Nanobody substitutions against Lishizhenia glyoxalase

Target, glyoxalase from Lishizhenia: MTNDEHLLALRTFEADIKANKSEVEEFQHRVLRPVLKHLNEKLLALIAQETHFQLLLKKSLPAKEKELELRNFIKKNKHFKFTSIGLTCALFTTEEFEFYLAHKKDLDKRISQMVEERVVSQF

Starting nanobody binder, numbered sequentially: DVQLQASGGGSVQAGGSLRLSCVASQNIFLGTVMGWYRQVPGSQRERVALIYLDLAIDAGSVEGRFTISRDNAKNSIYLQMNNLKPEDSAVYYCRASGEDSYWGQGTQVTVSS

Structure prediction before any mutation:
């Protein structure tokens, strides 16, 4: 198997692609979702060991306020943001990585948003 | 499809203790964030404890009185509740997080003064 074939084999589902989506939205569904699902446990483990994240989880706040504080913490956490993007991109095929470089600004933002949602929805 | 079954609720006087249990139908705890939540009518659910890998956290609102633990061999998590106060009275739910969240049925805890 080629390296790209090995990377594709890590993915546990195929996205349902609809014709009316933009190229970036199509990439998000076809590539980002399966890759981030594969990375889920590592992404959660990385943020869960951070002391400030643990302190936030301990706060006694109404659910909506807790969610807002978690989202703000993740948005401000540049180290976790860039680490998460790097882990995600490392699992792209050659063609996917070329597409990523061509749309880097938009895809970095989407990866960060998807990672944020994964953390907030699971903690 | 995962089913969670919570048990161990009941009535107790202030200062007493209770131990809640939550059993999963499948072995899911190693890679899943598990938690205990409580809800009083008219309020949102409040997480009171979570466990993920080696991390076990209780909420600040319970002031160190609650301890979450896990027994992977029994597909179970527990909530040990000590020095109970009337404000701890609520329906308690266990949750397993993932792509979809799974919730147990509630178990009522009632603490009388």
């Amino acid at each position: 198997m080629t390296n790209d074939e090995h990377l594709l084999a890590l993915r546990t589902f195929e996205a349902d692609i609809k014709a009316n989506k933009s190229e970036v939205e199509e990439f998000q569904h076809r590539v980002l979702r399966p890759v981030l699902k594969h990375l889920n446990e590592k992404l959660l483990a990385l943020i869960a060991q951070e002391t400030h994240f643990q302190l936030l989880l301990k706060k006694s706040l109404p659910a909506k306020e807790k969610e807002l504080e978690l989202r703000n913490f993740i948005k401000k956490n540049k180290h976790f943001k860039f680490t998460s993007i790097g882990l995600t991109c490392a699992l792209f095929t050659t063609e996917e990585f070329e597409f990523y470089l061509a749309h880097k600004k938009d895809l970095d933002k989407r990866i960060s948003q998807m990672v944020e949602e994964r953390v907030v929805s699971q903690f | 499809d995962v089913q969670l079954q919570a048990s161990g609720g009941g009535s107790v006087q202030a200062g007493g203790s209770l131990r809640l249990s939550c059993v999963a139908s499948q072995n899911i705890f190693l890679g899943t964030v598990m938690g205990w939540y409580r809800q009083v009518p008219g309020s949102q659910r409040e997480r009171v404890a979570l466990i993920y890998l080696d991390l076990a956290i209780d909420a600040g609102s319970v002031e160190g009185r609650f301890t979450i633990s896990r027994d992977n061999a029994k597909n179970s998590i527990y909530l040990q509740m000590n020095n109970l106060k009337p404000e701890d009275s609520a329906v308690y739910y266990c949750r397993a997080s993932g792509e979809d969240s799974y919730w147990g049925q509630g178990t009522q805890v009632t603490v009388s003064s």

Every structure and binding outcome here comes from computation, not from experiment.

1. Combining p.Gly31Lys, p.Val33His and p.Glu99Tyr in the binder is expected to lower affinity sharply against the starting reference. In that reference, CDR1 Val33 rests on target Gln122 and Phe123, CDR3 Glu99 forms a salt bridge with target Arg118, and Gly31 grazes target Glu41. The candidate cannot be placed reliably, perhaps because a nonpolar contact and a charge pair are disturbed together.

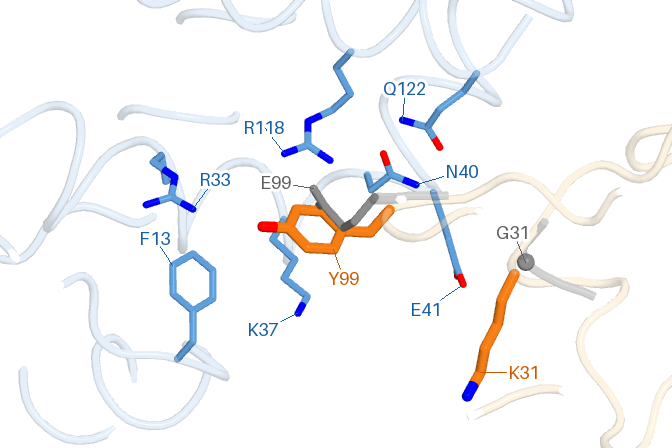
The p.Glu99Tyr and p.Gly31Lys sites, with old side chains gray, new ones orange, and target residues including Lys37, Glu41 and Arg118 blue. The close-ups each come from a single predicted structure, whose polar contacts are dashed; some don't hold up in repeat predictions, and the text doesn't count them.

2. One would expect the p.Leu50His, p.Tyr52Asn and p.Ile57Arg candidate to bind far more weakly than the reference. These CDR2 positions supply nonpolar packing: Leu50 on target Phe123, Tyr52 on target Leu44, Ala45, Ala48 and Phe123, and Ile57 on target Leu57 and Lys58. Polar replacements probably suit that surface poorly, though no dependable pose emerges to show it.

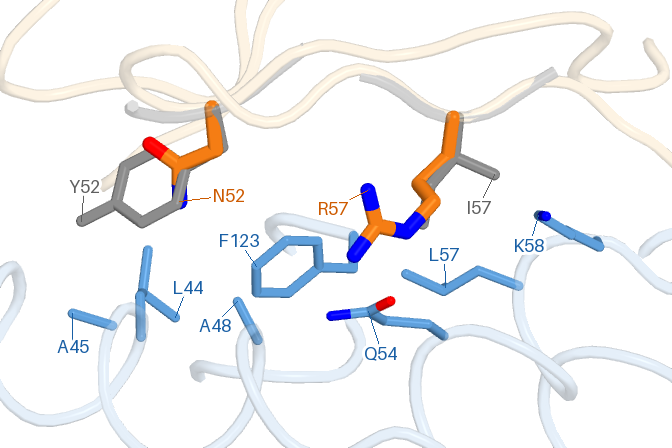
The p.Tyr52Asn and p.Ile57Arg sites, overlaid on the earlier pose, near target Leu44, Leu57 and Phe123.

3. Entry for p.Val33Gly, p.Gly98Met and p.Glu99Pro. Predicted verdict: severely impaired binder. Glycine deletes the side chain that meets target Gln122 and Phe123, proline removes the charge facing target Arg118, and methionine adds bulk where the binder skims target Gln122. Any of these could explain why the model finds no trustworthy binding mode.

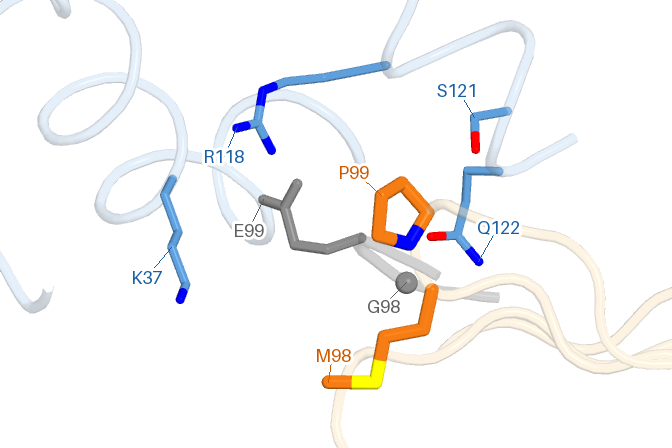
The p.Glu99Pro and p.Gly98Met sites with target Lys37, Arg118 and Gln122.

4. The set p.Tyr52Arg, p.Leu53His, p.Ala59Val and p.Glu99Arg seems to hurt predicted binding badly, leaving the pose uncertain. Binder Leu53 and Ala59 have little contact to lose, so the arginines are likelier causes. One brings charge to the patch around target Leu44, and the other reverses the charge facing target Lys37 and Arg118.

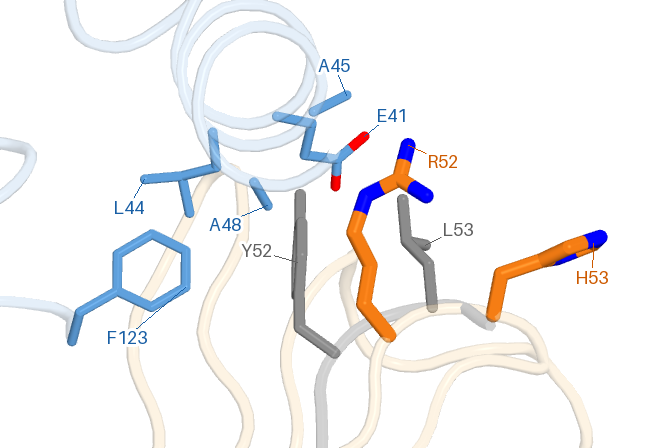
The p.Tyr52Arg and p.Leu53His sites with target Glu41, Leu44 and Ala45.

5. The predicted outcome of p.Gly31Tyr and p.Tyr52Lys for target engagement is a large loss. No reliable complex forms. Lysine lacks the flat ring that binder Tyr52 lays against target Leu44 and Phe123, although added bulk near target Glu41 from the other substitution may also matter.

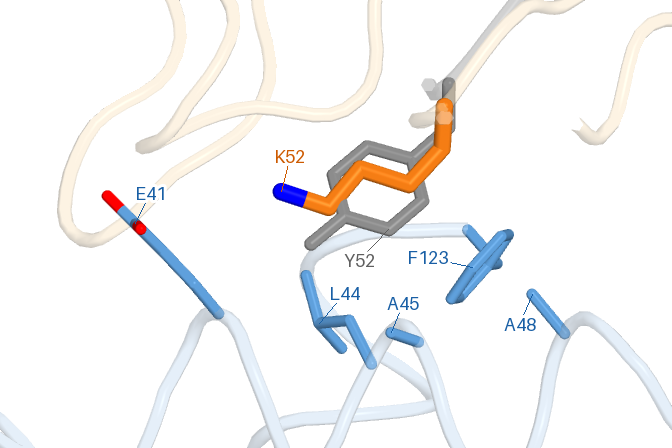
The p.Tyr52Lys site with target Leu44, Ala45, Ala48 and Phe123.

6. Pairing p.Ser97Ala with p.Glu99Asp in CDR3 is expected to raise affinity. Binder Ala97 gives up a hydrogen bond to the backbone of target Gln122 but still packs against that residue. Binder Asp99 forms salt bridges with both target Lys37 and Arg118, whereas glutamate bridges only the latter. The shorter acid may fit better between them, though its effect is not isolated. This candidate becomes the reference.

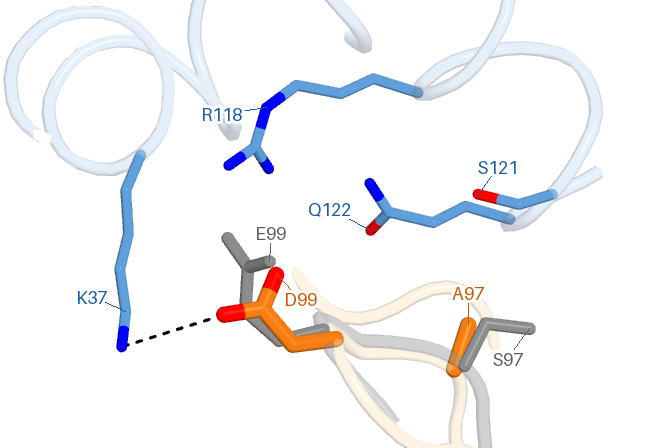
The p.Glu99Asp and p.Ser97Ala sites with target Lys37, Arg118 and Gln122.

7. With p.Gly31Ser, p.Tyr52Thr, p.Ile57Leu and p.Arg95Gly, one would expect much weaker binding than the reference shows. The candidate has no credible placement. Threonine is probably too small to cover the patch under binder Tyr52, and glycine cannot reproduce the hydrogen bonds from binder Arg95 to the backbone of target Ser121 and Gln122.

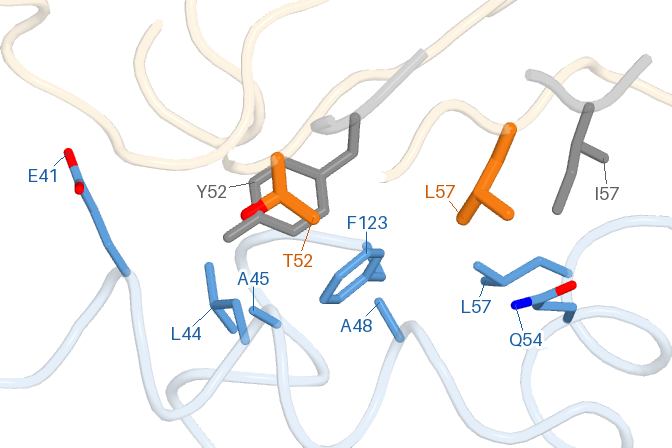
The p.Tyr52Thr and p.Ile57Leu sites with target Leu44, Gln54, Leu57 and Phe123.

8. Entry for p.Met34Leu, p.Tyr52Phe and p.Asp58Ala. Predicted verdict: improved binder. Binder Phe52 keeps the packing on target Leu44, Ala45, Ala48 and Phe123 but loses the hydrogen bonds to the backbone of target Glu41 and Ala45, suggesting that the hydroxyl is dispensable. Binder Leu34 makes no lasting contact, and Ala58 only brushes target Lys58, which gains a salt bridge with binder Glu63. All three substitutions carry forward and share the credit.

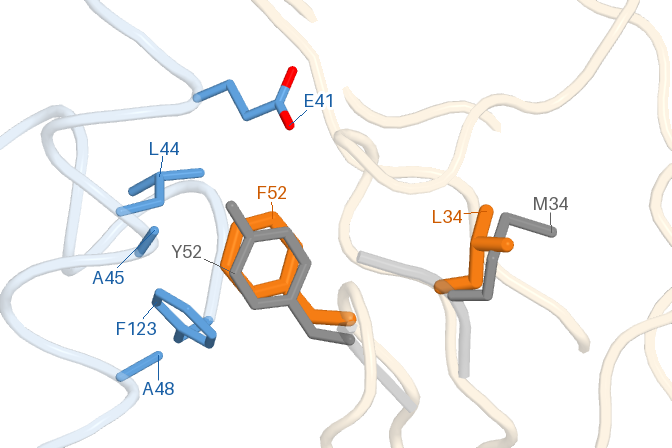
The p.Tyr52Phe and p.Met34Leu sites with target Leu44, Ala45, Ala48 and Phe123.

9. The set p.Leu30Gly, p.Thr32Ala, p.Ala56Ile and p.Ala58Tyr seems to do essentially nothing to predicted binding. The first three positions stay off the target, and the fourth still only grazes target Lys58. Gains and losses elsewhere may cancel: binder Leu50 picks up target Phe123, for example, while binder Gly60 loses a backbone hydrogen bond to target Lys58. The reference stands.

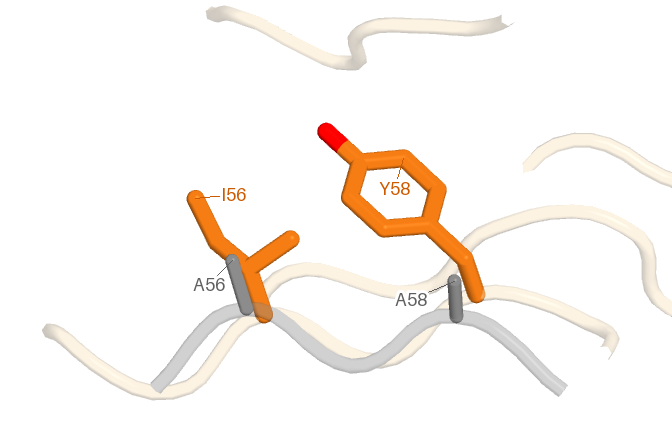
The p.Ala58Tyr and p.Ala56Ile sites, with no target residue near enough to draw.

10. For p.Leu30Pro, p.Thr32Arg, p.Leu53Gln and p.Arg95His, the computed outcome is improved engagement. Binder position 53 trades packing on target Ala45 for a hydrogen bond to target Glu41, a natural partner for an amide, and binder Phe52 now packs on that glutamate too. Binder Pro30 and Arg32 stay off the target. The gain comes despite losing binder Arg95's hydrogen bonds, Arg47's bond to the target Leu57 backbone and Asp99's bridge to target Lys37. The glutamine is a plausible but unproven cause, and all four substitutions enter the reference.

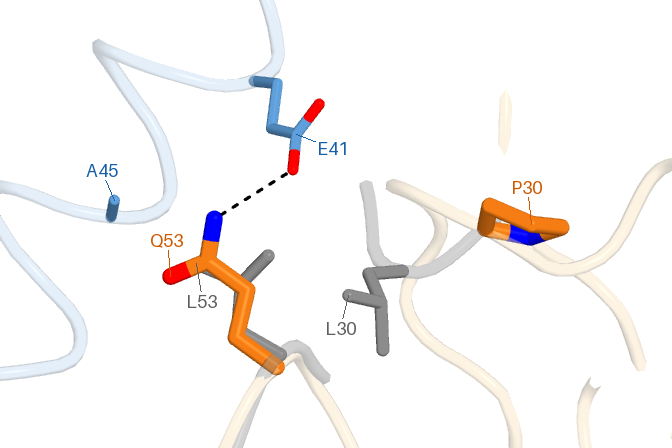
The p.Leu53Gln and p.Leu30Pro sites with target Glu41 and Ala45.

11. Introducing p.Leu50Gly, p.Ala59Lys and p.Gly98Ser is expected to lower affinity greatly. Binder position 50 loses its packing on target Leu57, probably leaving a gap. Binder Lys59 sits at the edge of target Lys58 and Lys59, where like charges may repel, and binder position 98 loses its faint contact with target Gln122.

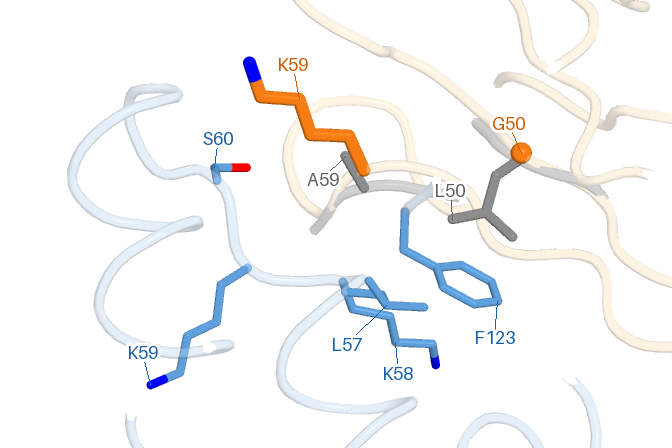
The p.Ala59Lys and p.Leu50Gly sites with target Leu57, Lys58 and Lys59.

12. One would expect the p.Gly31Ala, p.Leu55Gln and p.Gly98Ser candidate to bind far more weakly than the reference. Binder Ala31 gains packing on target Glu41, Gln55 replaces packing on target Gln54 with a hydrogen bond, and Ser98 remains marginal. These contacts do not readily explain so large a drop. Lost nonpolar surface or lost glycine flexibility may contribute.

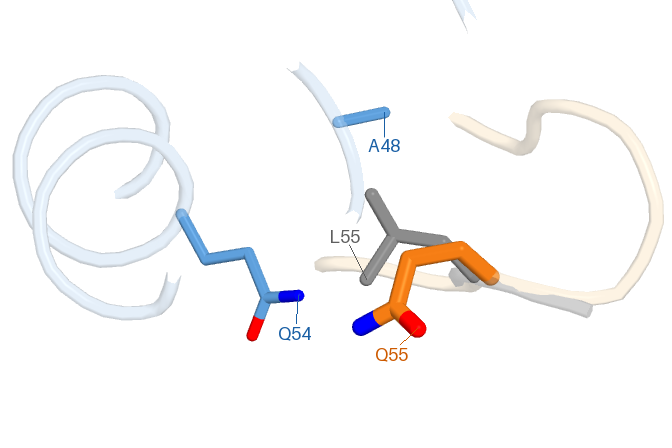
The p.Leu55Gln site with target Ala48 and Gln54.

13. Entry for p.Gly31Lys and p.Leu50Trp. Predicted verdict: equivalent binder. Binder Lys31 lies against target Glu41, while Trp50 keeps contact with target Leu57 and reaches target Phe123, packing on it and hydrogen bonding to its backbone. Binder Ile57 loses target Leu57, however, and Ser61 loses a backbone hydrogen bond to target Ser60. The large ring appears to fit without net benefit, and neither substitution is kept.

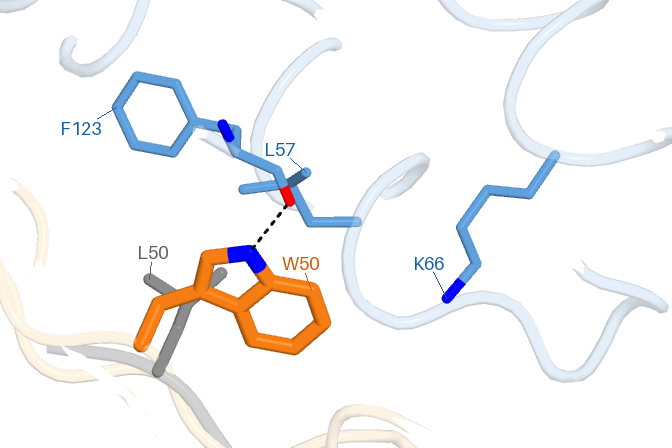
The p.Leu50Trp site with target Leu57, Lys66 and Phe123.

14. The pair p.Gly31Tyr and p.Ala97Thr seems to hurt modelled binding severely. Binder Tyr31 settles on target Glu41, while binder Phe52 loses that contact and Ile57 loses target Gln54. Binder Thr97 meets target Gln122 as alanine does. The new ring may displace CDR2, or the branched threonine may crowd CDR3, but this candidate cannot separate the two.

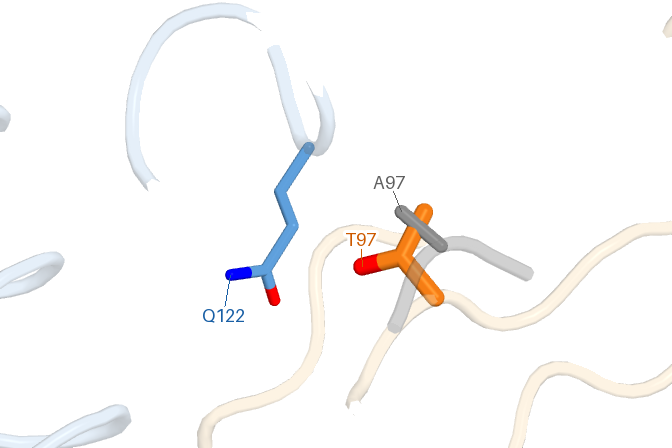
The p.Ala97Thr site with target Gln122.

15. The predicted outcome of p.Leu50Phe, p.Leu55Ala and p.Ile57Gln is a large loss of engagement. The pose shifts: binder position 50 moves from target Leu57 to Phe123, and position 55 from target Gln54 to Leu57 and Lys58. Binder Gln57 bonds to the target Lys58 backbone but gives up isoleucine's packing, and Phe52 leaves target Glu41 and Ala45. The original aliphatic side chains probably hold CDR2 in register.

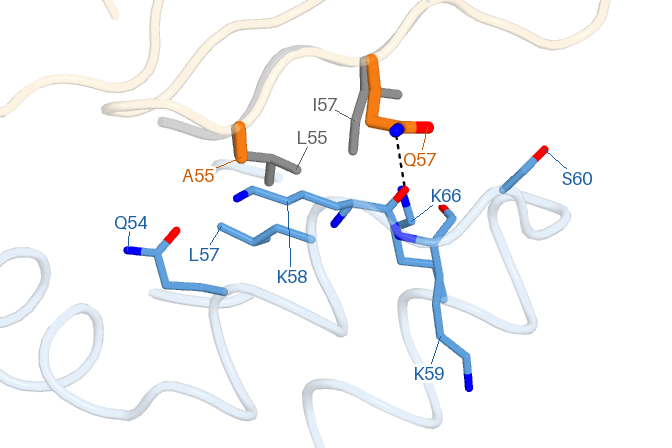
The p.Ile57Gln and p.Leu55Ala sites, with the old binder overlaid on the new pose, near target Gln54, Leu57 and Lys58.

16. Together, p.Phe52Leu and p.Leu55Phe are expected to lower affinity. Binder Leu52 retains target Leu44 and Ala45 but no longer reaches Glu41, Ala48 or Phe123. Binder Phe55 keeps target Gln54 and adds Ala48, while binder Ile57 and Ser61 lose contacts. A ring at position 55 apparently cannot make up for the one removed from 52.

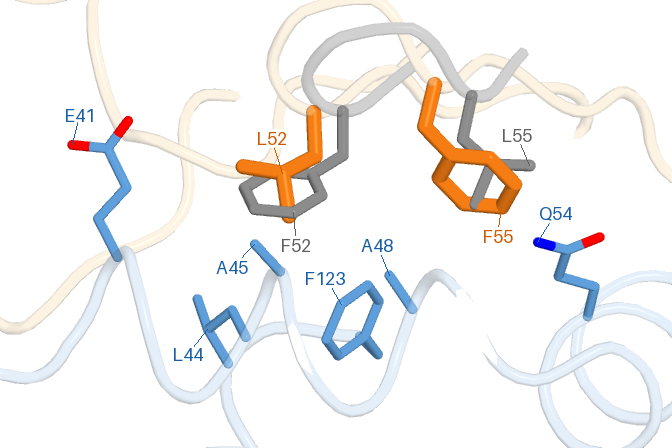
The p.Phe52Leu and p.Leu55Phe sites with target Leu44, Ala48, Gln54 and Phe123.

The best design is candidate 10, which has a confidently modelled interface and is predicted to bind far better than the start. It carries p.Leu30Pro, p.Thr32Arg, p.Met34Leu, p.Tyr52Phe, p.Leu53Gln, p.Asp58Ala, p.Arg95His, p.Ser97Ala and p.Glu99Asp.

Final sequence: DVQLQASGGGSVQAGGSLRLSCVASQNIFPGRVLGWYRQVPGSQRERVALIFQDLAIAAGSVEGRFTISRDNAKNSIYLQMNNLKPEDSAVYYCHAAGDDSYWGQGTQVTVSS

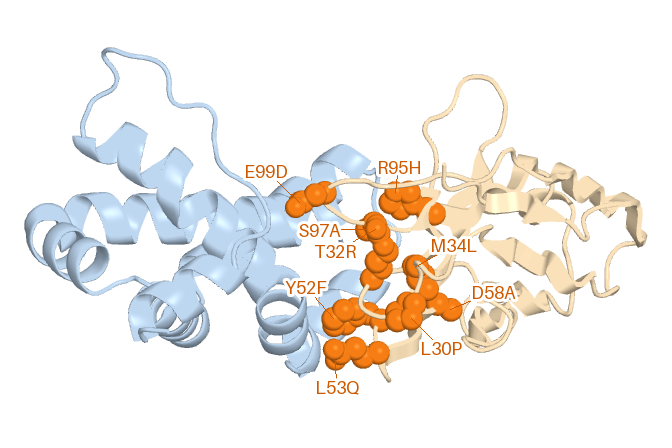
The final complex, with the target pale blue, the binder pale orange and side chains that differ from the start as orange spheres.

The predictions favor a binder built around a nonpolar CDR2. An aromatic ring at position 52, phenylalanine in the best design, covers target Leu44, Ala45, Ala48 and Phe123. Binder Leu50, Leu55 and Ile57 together cover target Gln54, Leu57 and Lys58, while compact Val33 and Ala97 meet target Gln122.

Around this core, the favored designs match the target's charges with an acid at binder 99 for target Arg118, a hydrogen bond donor at 53 for target Glu41, and framework Glu63 for target Lys58. Binder Arg47, Gly60 and Ser61 add hydrogen bonds, and positions 30, 32 and 58 tolerate varied side chains.

The predictions disfavor removing the ring at binder 52, placing polar or very small residues at 33, 50, 55 or 57, dropping the acid at 99, and replacing Gly98. Because every candidate combines substitutions, each of these preferences remains an inference.